The target is 3-phosphoglycerate kinase from Pseudomonadaceae.

Target sequence: MKTIGYLLFALLPLTAHAATYPIDVDQQLNGADINVTPQVIDRDLAGLLLLNYGETAAVCTAVFQNGPEAPRTRRTELQPGERKALTSKFKRDVIRLRVKLTCEPQ

Starting minibinder sequence: SPYLEPVKGMSNREIAEYLLEQARELKRRAEGLEPEIAEDVTRTLDRTMRQVRALAGTIARYAEGYLRRLHLFRRVIEAQQ

Co-folded model of the target and the binder:
Amino acid sequence: MKTIGYLLFALLPLTAHAATYPIDVDQQLNGADINVTPQVIDRDLAGLLLLNYGETAAVCTAVFQNGPEAPRTRRTELQPGERKALTSKFKRDVIRLRVKLTCEPQ
Amino acid sequence: SPYLEPVKGMSNREIAEYLLEQARELKRRAEGLEPEIAEDVTRTLDRTMRQVRALAGTIARYAEGYLRRLHLFRRVIEAQQ
């Protein structure tokens, strides 16, 4: 108890600059060759880095859900070899982020 | 850690100055993004710079975390171009 209490007190100053939270990406790529890398950028800012490593263009839509906040929708097209980032900033700090990513080959 | 390479051998003050300059450059680049994205990135970078200034006397303890964060900002900004 005392050791746990001390560790919690010692960790409070560090949380402000070492934000981390799980990002659960539910992806439906529909045959598109998309590499998806979720990124925790800050406590209230997240991104998906997308790379089209195939030979077919794709259109991707990401719906970011941070708890009860209104969902945030981002959409982009990726030509073969193209890299794009889809980002969203939230009103509340993220505890767990859920993202539904749907891509359609063109 | 590859993130620490640019600041190897620097004092706390030198690390803080390096981080602030990198963040200022990223803010300048972010101004060219779509307005909503630019605002989100800029506001978050401003918060990061305030944190670095507040921690400047001990920044070496946190340098890797801030360098990783700035690297992620850079990747996001470059992917918007």
């Amino acid at each position: 108890m005392k050791t746990i209490g001390y560790l919690l007190f010692a960790l409070l100053p560090l949380t402000a600059h070492a934000a981390t939270y799980p990002i659960d990406v539910d992806q439906q790529l529909n045959g598109a060759d998309i590499n998806v890398t979720p990124q925790v950028i800050d406590r209230d800012l997240a991104g998906l880095l997308l790379l089209n490593y195939g030979e077919t263009a794709a259109v991707c839509t990401a719906v970011f859900q941070n708890g009860p906040e209104a969902p945030r929708t981002r959409r982009t097209e990726l030509q073969p070899g193209e890299r794009k980032a889809l980002t969203s900033k939230f009103k509340r700090d993220v505890i767990r982020l859920r993202v539904k990513l749907t891509c359609e080959p063109q | 850690s590859p993130y620490l390479e640019p600041v190897k051998g620097m004092s706390n003050r030198e690390i803080a100055e390096y981080l602030l300059e990198q963040a200022r450059e990223l803010k300048r680049r972010a101004e060219g993004l779509e307005p909503e994205i630019a605002e989100d990135v800029t506001r978050t970078l401003d918060r990061t710079m305030r944190q670095v200034r507040a921690l400047a006397g001990t920044i070496a303890r946190y340098a890797e975390g801030y360098l990783r964060r700035l690297h992620l900002f850079r990747r996001v900004i470059e992917a918007q171009q």

Every structure and outcome described here is a computed prediction, and none comes from a measurement.

Round 1 makes the change R69→E in helix 3 of the binder, and the predicted effect is strongly negative. R69 forms a salt bridge with target D42 and a hydrogen bond to the backbone of target H17. With glutamate, the binder cannot be placed reliably on the target, plausibly because an acid now faces another acid. The starting design remains the parent sequence, the best design so far, on which each change is made and against which it is judged.

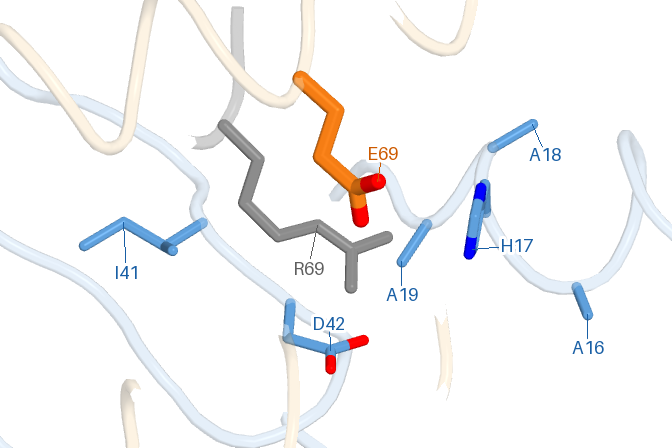
R69→E beside target A16, H17, A18, A19, I41 and D42, with the old side chain in gray, the new one in orange and target residues in blue. The close-ups each come from a single predicted structure, whose polar contacts are dashed; the discussion ignores those that don't recur across predictions.

In round 2, I37→L in binder helix 2 is computed to be highly unfavorable. I37 only grazes target T87, yet the leucine variant has no dependable binding mode. So faint a contact does not explain so large a loss. The parent sequence keeps I37.

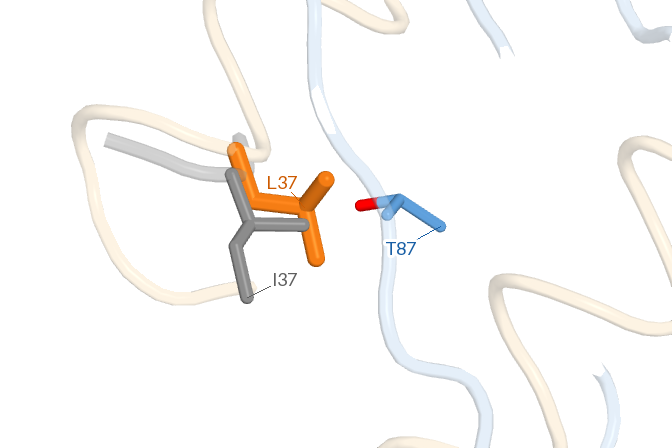
I37→L next to target T87.

Round 3 tries L72→H in binder helix 3, with a large negative predicted effect. L72 lies lightly against the target strand residues Q39, V40 and I41, and with histidine the placement of the binder becomes uncertain. A flat, polar ring may be a poor neighbor for the hydrocarbon side chain of target I41. Leucine stays.

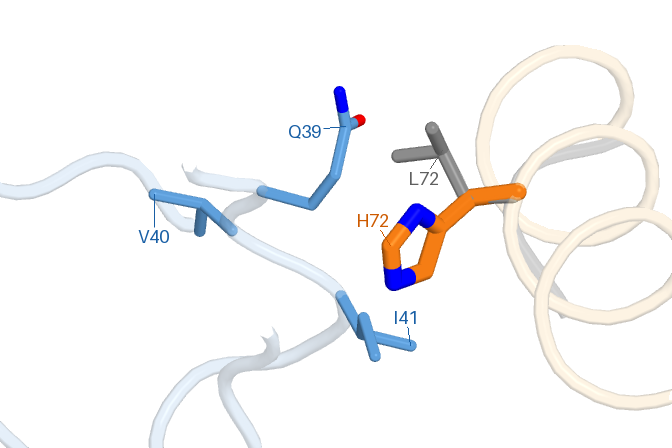
L72→H, overlaid on the parent sequence's pose, with target Q39, V40 and I41.

The binder change R69→T, in round 4, is computed to be strongly unfavorable. No trustworthy complex emerges, and arginine is retained. Threonine is short and neutral, so it cannot replace the salt bridge to target D42, and it is also less at home in a helix. Since it brings no negative charge, repulsion is evidently not needed for a loss at this position.

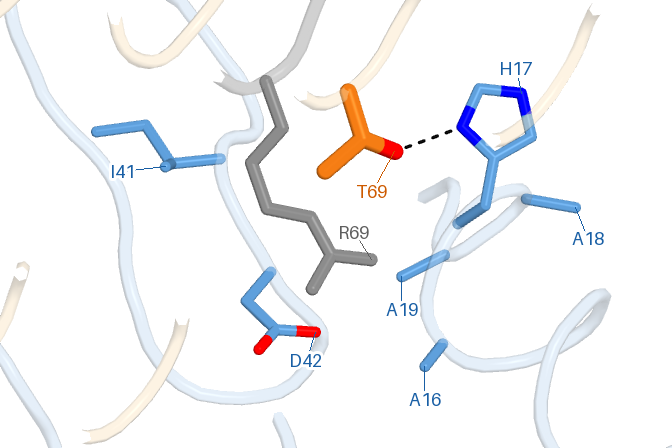
R69→T among target A16, H17, A18, A19, I41 and D42.

Round 5 introduces F73→I in binder helix 3, and the predicted effect is strongly positive. Phenylalanine rests against target I41 and L45, whereas isoleucine keeps only I41. The neighbors rearrange too: binder R69 and L72 now close in on target I41, while binder V76 loses its contact with it. A likely reading is that the smaller side chain lets the helix settle more snugly around I41, so fit matters more here than bulk. I73 enters the parent sequence.

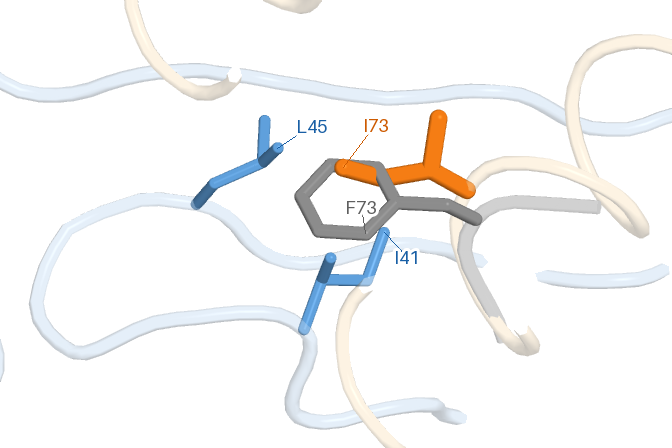
F73→I with target I41 and L45.

For R69→H on the binder, in round 6, the predicted effect is large and negative. In the parent sequence, R69 now lies along target I41 and D42 and still pairs its charge with D42. The histidine variant finds no reliable position and is dropped. Histidine is shorter than arginine and mostly uncharged at neutral pH, so it probably lacks both the reach and the charge for this site.

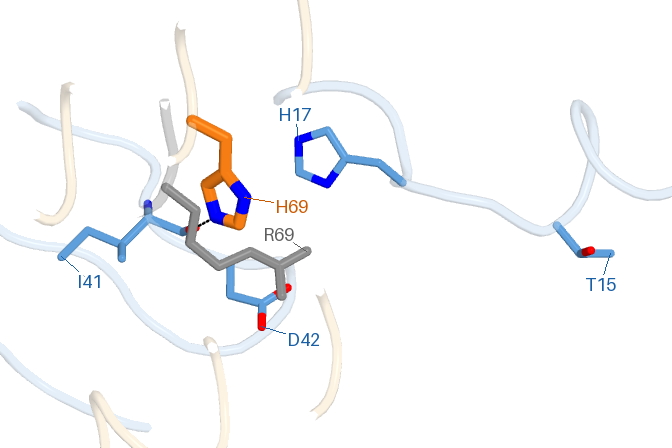
R69→H near target T15, H17, I41 and D42.

Round 7 brings Q80→N at the end of binder helix 3, which is computed to be favorable. Both amides form a hydrogen bond to the backbone of target A85, but asparagine also sits closely against that residue. Being one methylene shorter, it may make the same bond with a tighter fit and less flexibility to give up. N80 is carried forward.

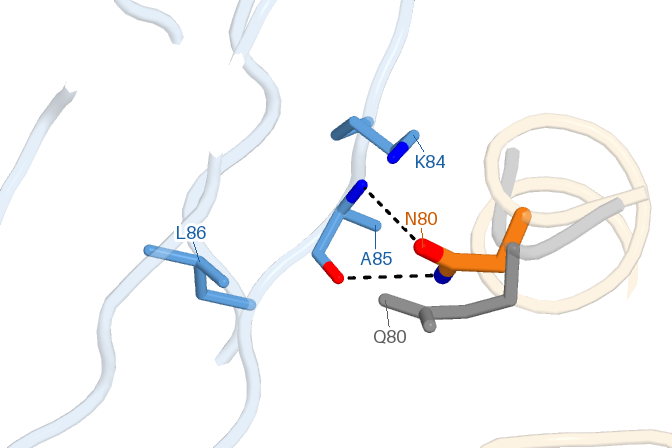
Q80→N alongside target K84, A85 and L86.

In round 8, R75→E in binder helix 3 is computed to be about neutral. Arginine only brushes target Q39 and L49, while glutamate makes a hydrogen bond to Q39. Elsewhere, binder L55 gains contact with target P13, and binder Y62 with target A16. These additions bring no clear benefit; an exposed hydrogen bond may simply replace one to water. The parent sequence keeps R75.

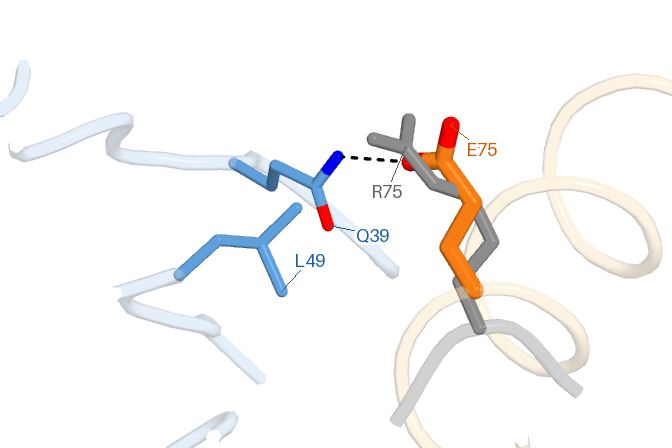
R75→E with target Q39 and L49.

Round 9 makes A79→W near the end of binder helix 3, and the predicted effect is positive. Alanine contacts target K84 and A85. Tryptophan spans two target strands, touching L49, L50 and L51 on one and R83 and K84 on the other, and binder R75 now leans on target L49 as well. The broad indole ring probably covers nonpolar surface that a methyl group cannot reach. W79 joins the parent sequence.

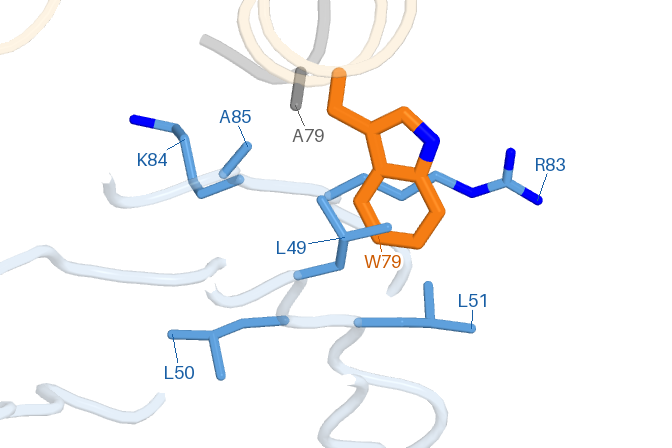
A79→W with target L49, L50, L51, R83, K84 and A85.

Round 10 applies I37→L to the updated binder, where it is computed to be unfavorable. Isoleucine skims target A85, L86 and T87, and leucine presses more firmly on T87. Binder W79 also shifts, gaining contact with target A85 and hydrogen bonds to the backbones of target L50 and K84, but losing target L51. That lost hydrophobic contact may outweigh the gains, though it cannot explain round 2, which lacks W79. A cause that would fit both rounds is that isoleucine's shape better suits the binder's own helix packing. I37 is kept.

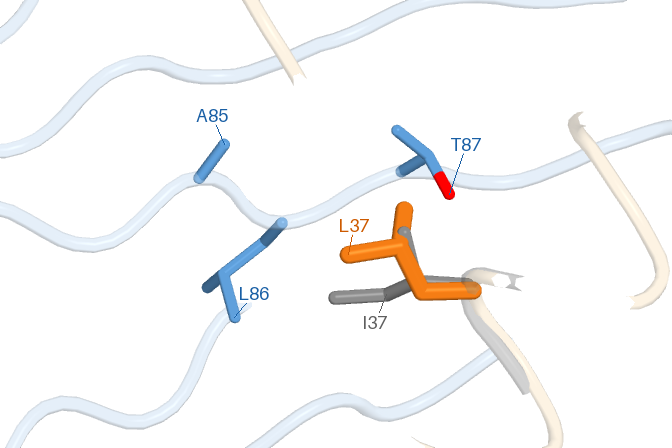
I37→L beside target A85, L86 and T87.

The predicted effect of E34→Y, made in a binder loop in round 11, is negative. Neither residue holds a lasting contact with the target. The one difference elsewhere is that binder R47 no longer sits near the like charge of target R43, which should if anything help. The contacts leave this result unexplained, and E34 stays.

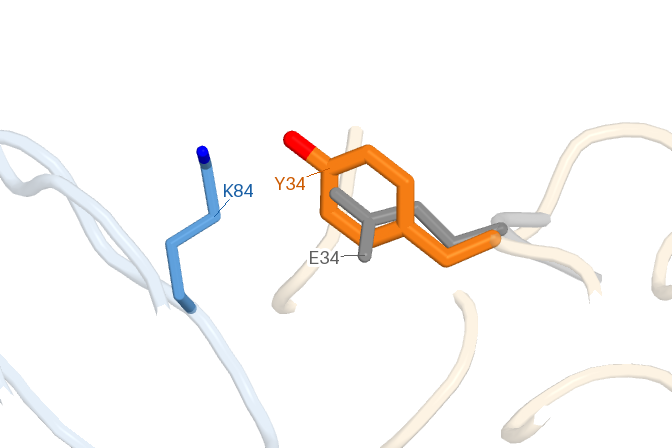
E34→Y shown with target K84.

Round 12 tests R75→K on the binder, with an essentially neutral predicted effect. Lysine lies against target L49 just as arginine does. Both have a hydrocarbon stem below a charged tip, and the stem is probably all this contact needs. The parent sequence is unchanged.

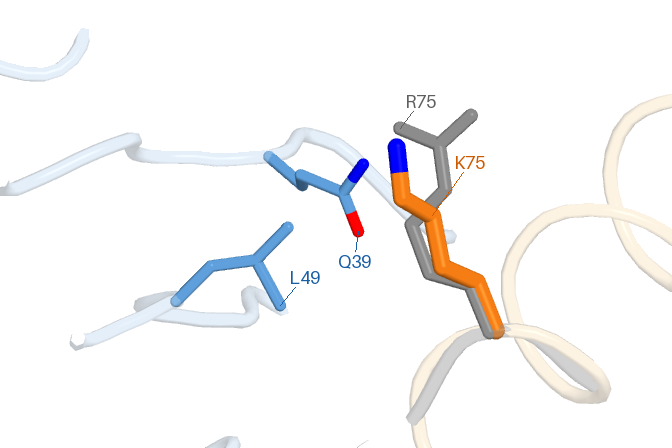
R75→K next to target Q39 and L49.

In round 13, Q51→E in binder helix 2 is computed to make little difference. Glutamine has only glancing contact with target T15 and R43, whereas glutamate forms a salt bridge with that arginine. An ion pair at the rim of an interface often gains about as much as it costs to strip water from the two charges, which may be the case here. Q51 is retained.

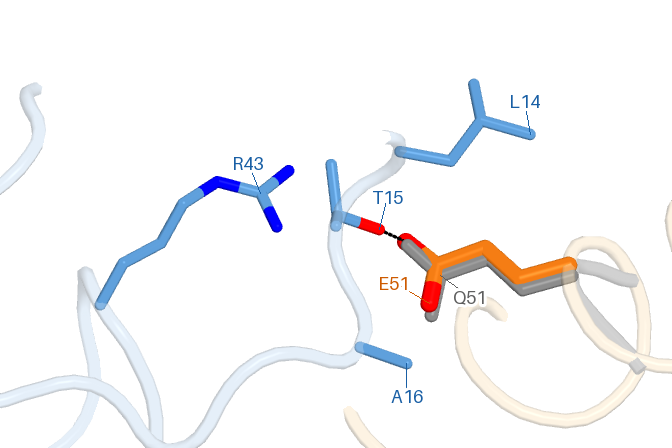
Q51→E near target L14, T15, A16 and R43.

The binder change in round 14 is R75→L, and its predicted effect is close to neutral. Leucine keeps the contact with target L49, but making that contact purely hydrophobic brings no evident advantage, so R75 remains. With glutamate, lysine and leucine each about level with arginine, this position appears to care little about charge.

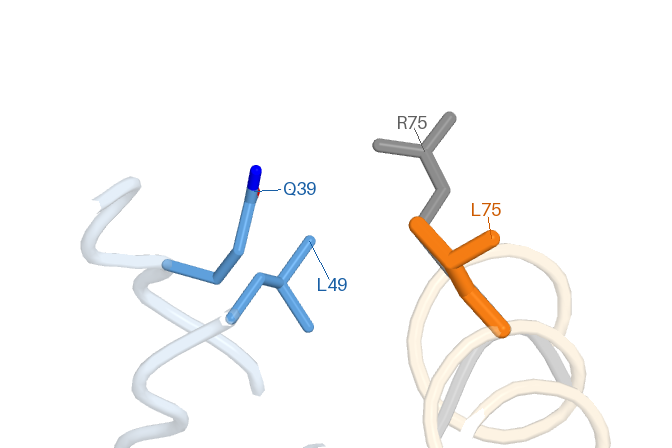
R75→L beside target Q39 and L49.

Round 15 reverses a charge in binder helix 3 with R68→E, which is computed to be roughly neutral. Arginine donates a hydrogen bond to the backbone of target V40. Glutamate cannot do so and merely brushes target A18. The bond therefore seems dispensable, and the contrast with the same reversal at neighboring position 69 shows how local a charge preference can be. The parent sequence keeps R68.

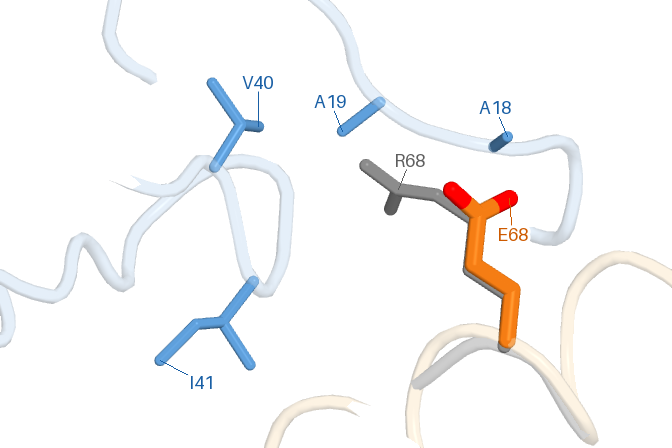
R68→E with target A18, A19, V40 and I41.

In round 16, Y66→N in binder helix 3 has a strongly negative predicted effect. Tyrosine rests on A16 in a target loop, while asparagine makes no sustained contact with the target. The small amide probably cannot span the gap that the ring fills, and it may also support the helix less well. Y66 stays.

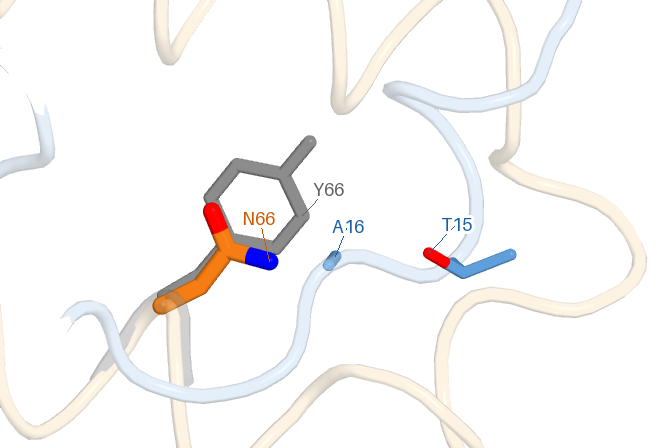
Y66→N near target T15 and A16.

Round 17 makes R69→K on the binder, and the change is computed to be about neutral. Lysine reproduces arginine's contacts with target I41 and D42, including the salt bridge. Elsewhere, binder E36 fits less closely against target R74, at no apparent cost. Set beside the glutamate, threonine and histidine variants, this suggests that position 69 needs a long, positively charged side chain, and that either one will serve. R69 remains in the parent sequence.

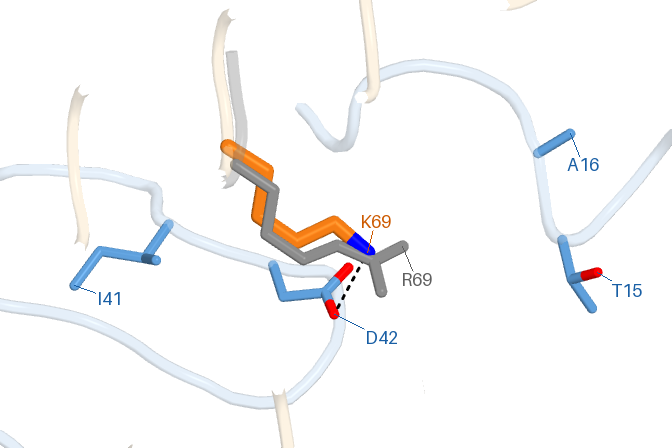
R69→K among target T15, A16, I41 and D42.

For E36→K in binder helix 2, in round 18, the predicted effect is negligible. Glutamate lies against target R74 and forms a salt bridge with it, whereas lysine hardly meets it. Binder R47 also ceases to sit near the like charge of target R43. That relief may offset the lost bridge, or the bridge may contribute little in the first place. E36 is kept.

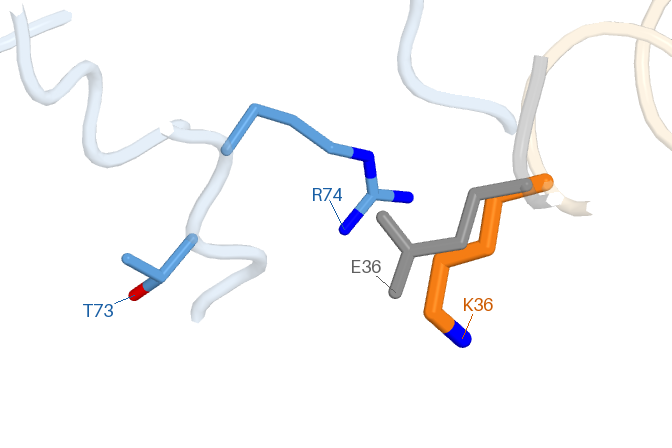
E36→K with target T73 and R74.

Round 19 tries Y66→R on the binder, which is computed to be highly unfavorable. Where tyrosine sits against target A16, arginine leaves the binder without a dependable placement, and the change is not adopted. Since both a short polar residue and a long charged one fare badly, length alone seems insufficient, and the aromatic ring is probably what matters.

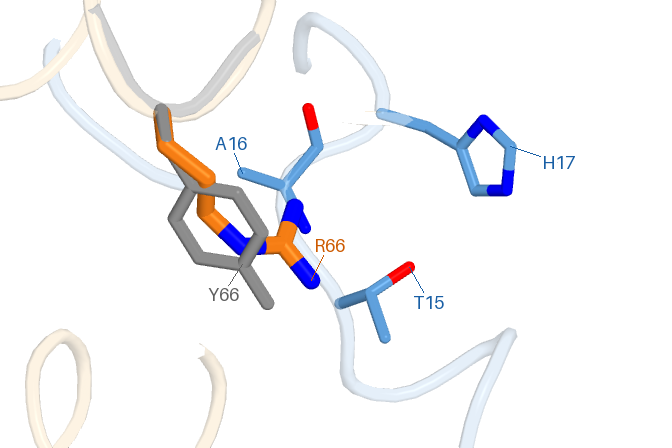
Y66→R, overlaid on the parent sequence's pose, with target T15, A16 and H17.

The best design of the series carries F73→I/A79→W/Q80→N. Relative to the start, these changes together are computed to be strongly favorable, and the interface is predicted with confidence.

Final minibinder sequence: SPYLEPVKGMSNREIAEYLLEQARELKRRAEGLEPEIAEDVTRTLDRTMRQVRALAGTIARYAEGYLRRLHLIRRVIEWNQ

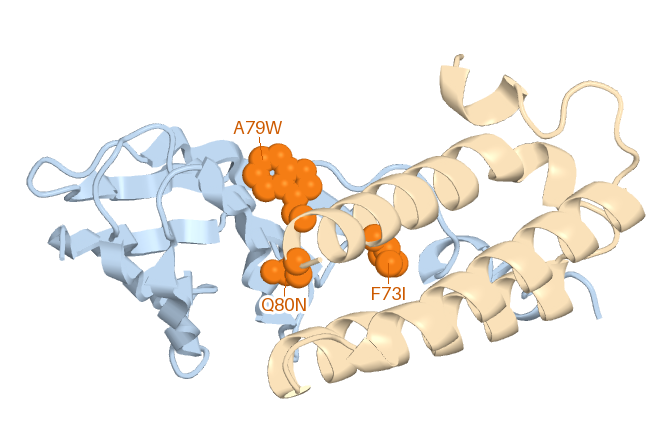
The whole final complex, with the target in pale blue, the binder in pale orange and the side chains of F73→I/A79→W/Q80→N as orange spheres.

The predictions favor a binder whose helix 3 fits closely around target I41 and D42. Binder position 69 calls for a long cation, arginine or lysine, that lies along target I41 and pairs with D42. Aliphatic side chains at binder positions 72 and 73 complete this patch, with isoleucine much preferred to phenylalanine at 73. To one side, binder Y66 supplies a ring against target A16. To the other, a large aromatic at binder position 79 covers target L49 to L51, R83 and K84, and a short amide at 80 bonds to the backbone of target A85.

Helix 2 adds a more polar surface. Binder D40 engages target L45, R74, T87 and K89, binder R43 meets target K89, binder T44 rests on target D42 and L45, and binder R47 pairs with target D42 and D44. None of these binder positions is varied, so their individual worth is unknown.

The predictions argue against glutamate, threonine or histidine at binder position 69, histidine at 72, and asparagine or arginine at 66. They also disfavor leucine at 37 and tyrosine at 34, although the original residues there have little or no contact with the target. Binder positions 36, 51, 68 and 75 tolerate the changes tried, even when a salt bridge or hydrogen bond comes or goes. Apart from the charge at position 69, predicted binding to this target seems to depend more on well-fitted side chains than on extra polar contacts.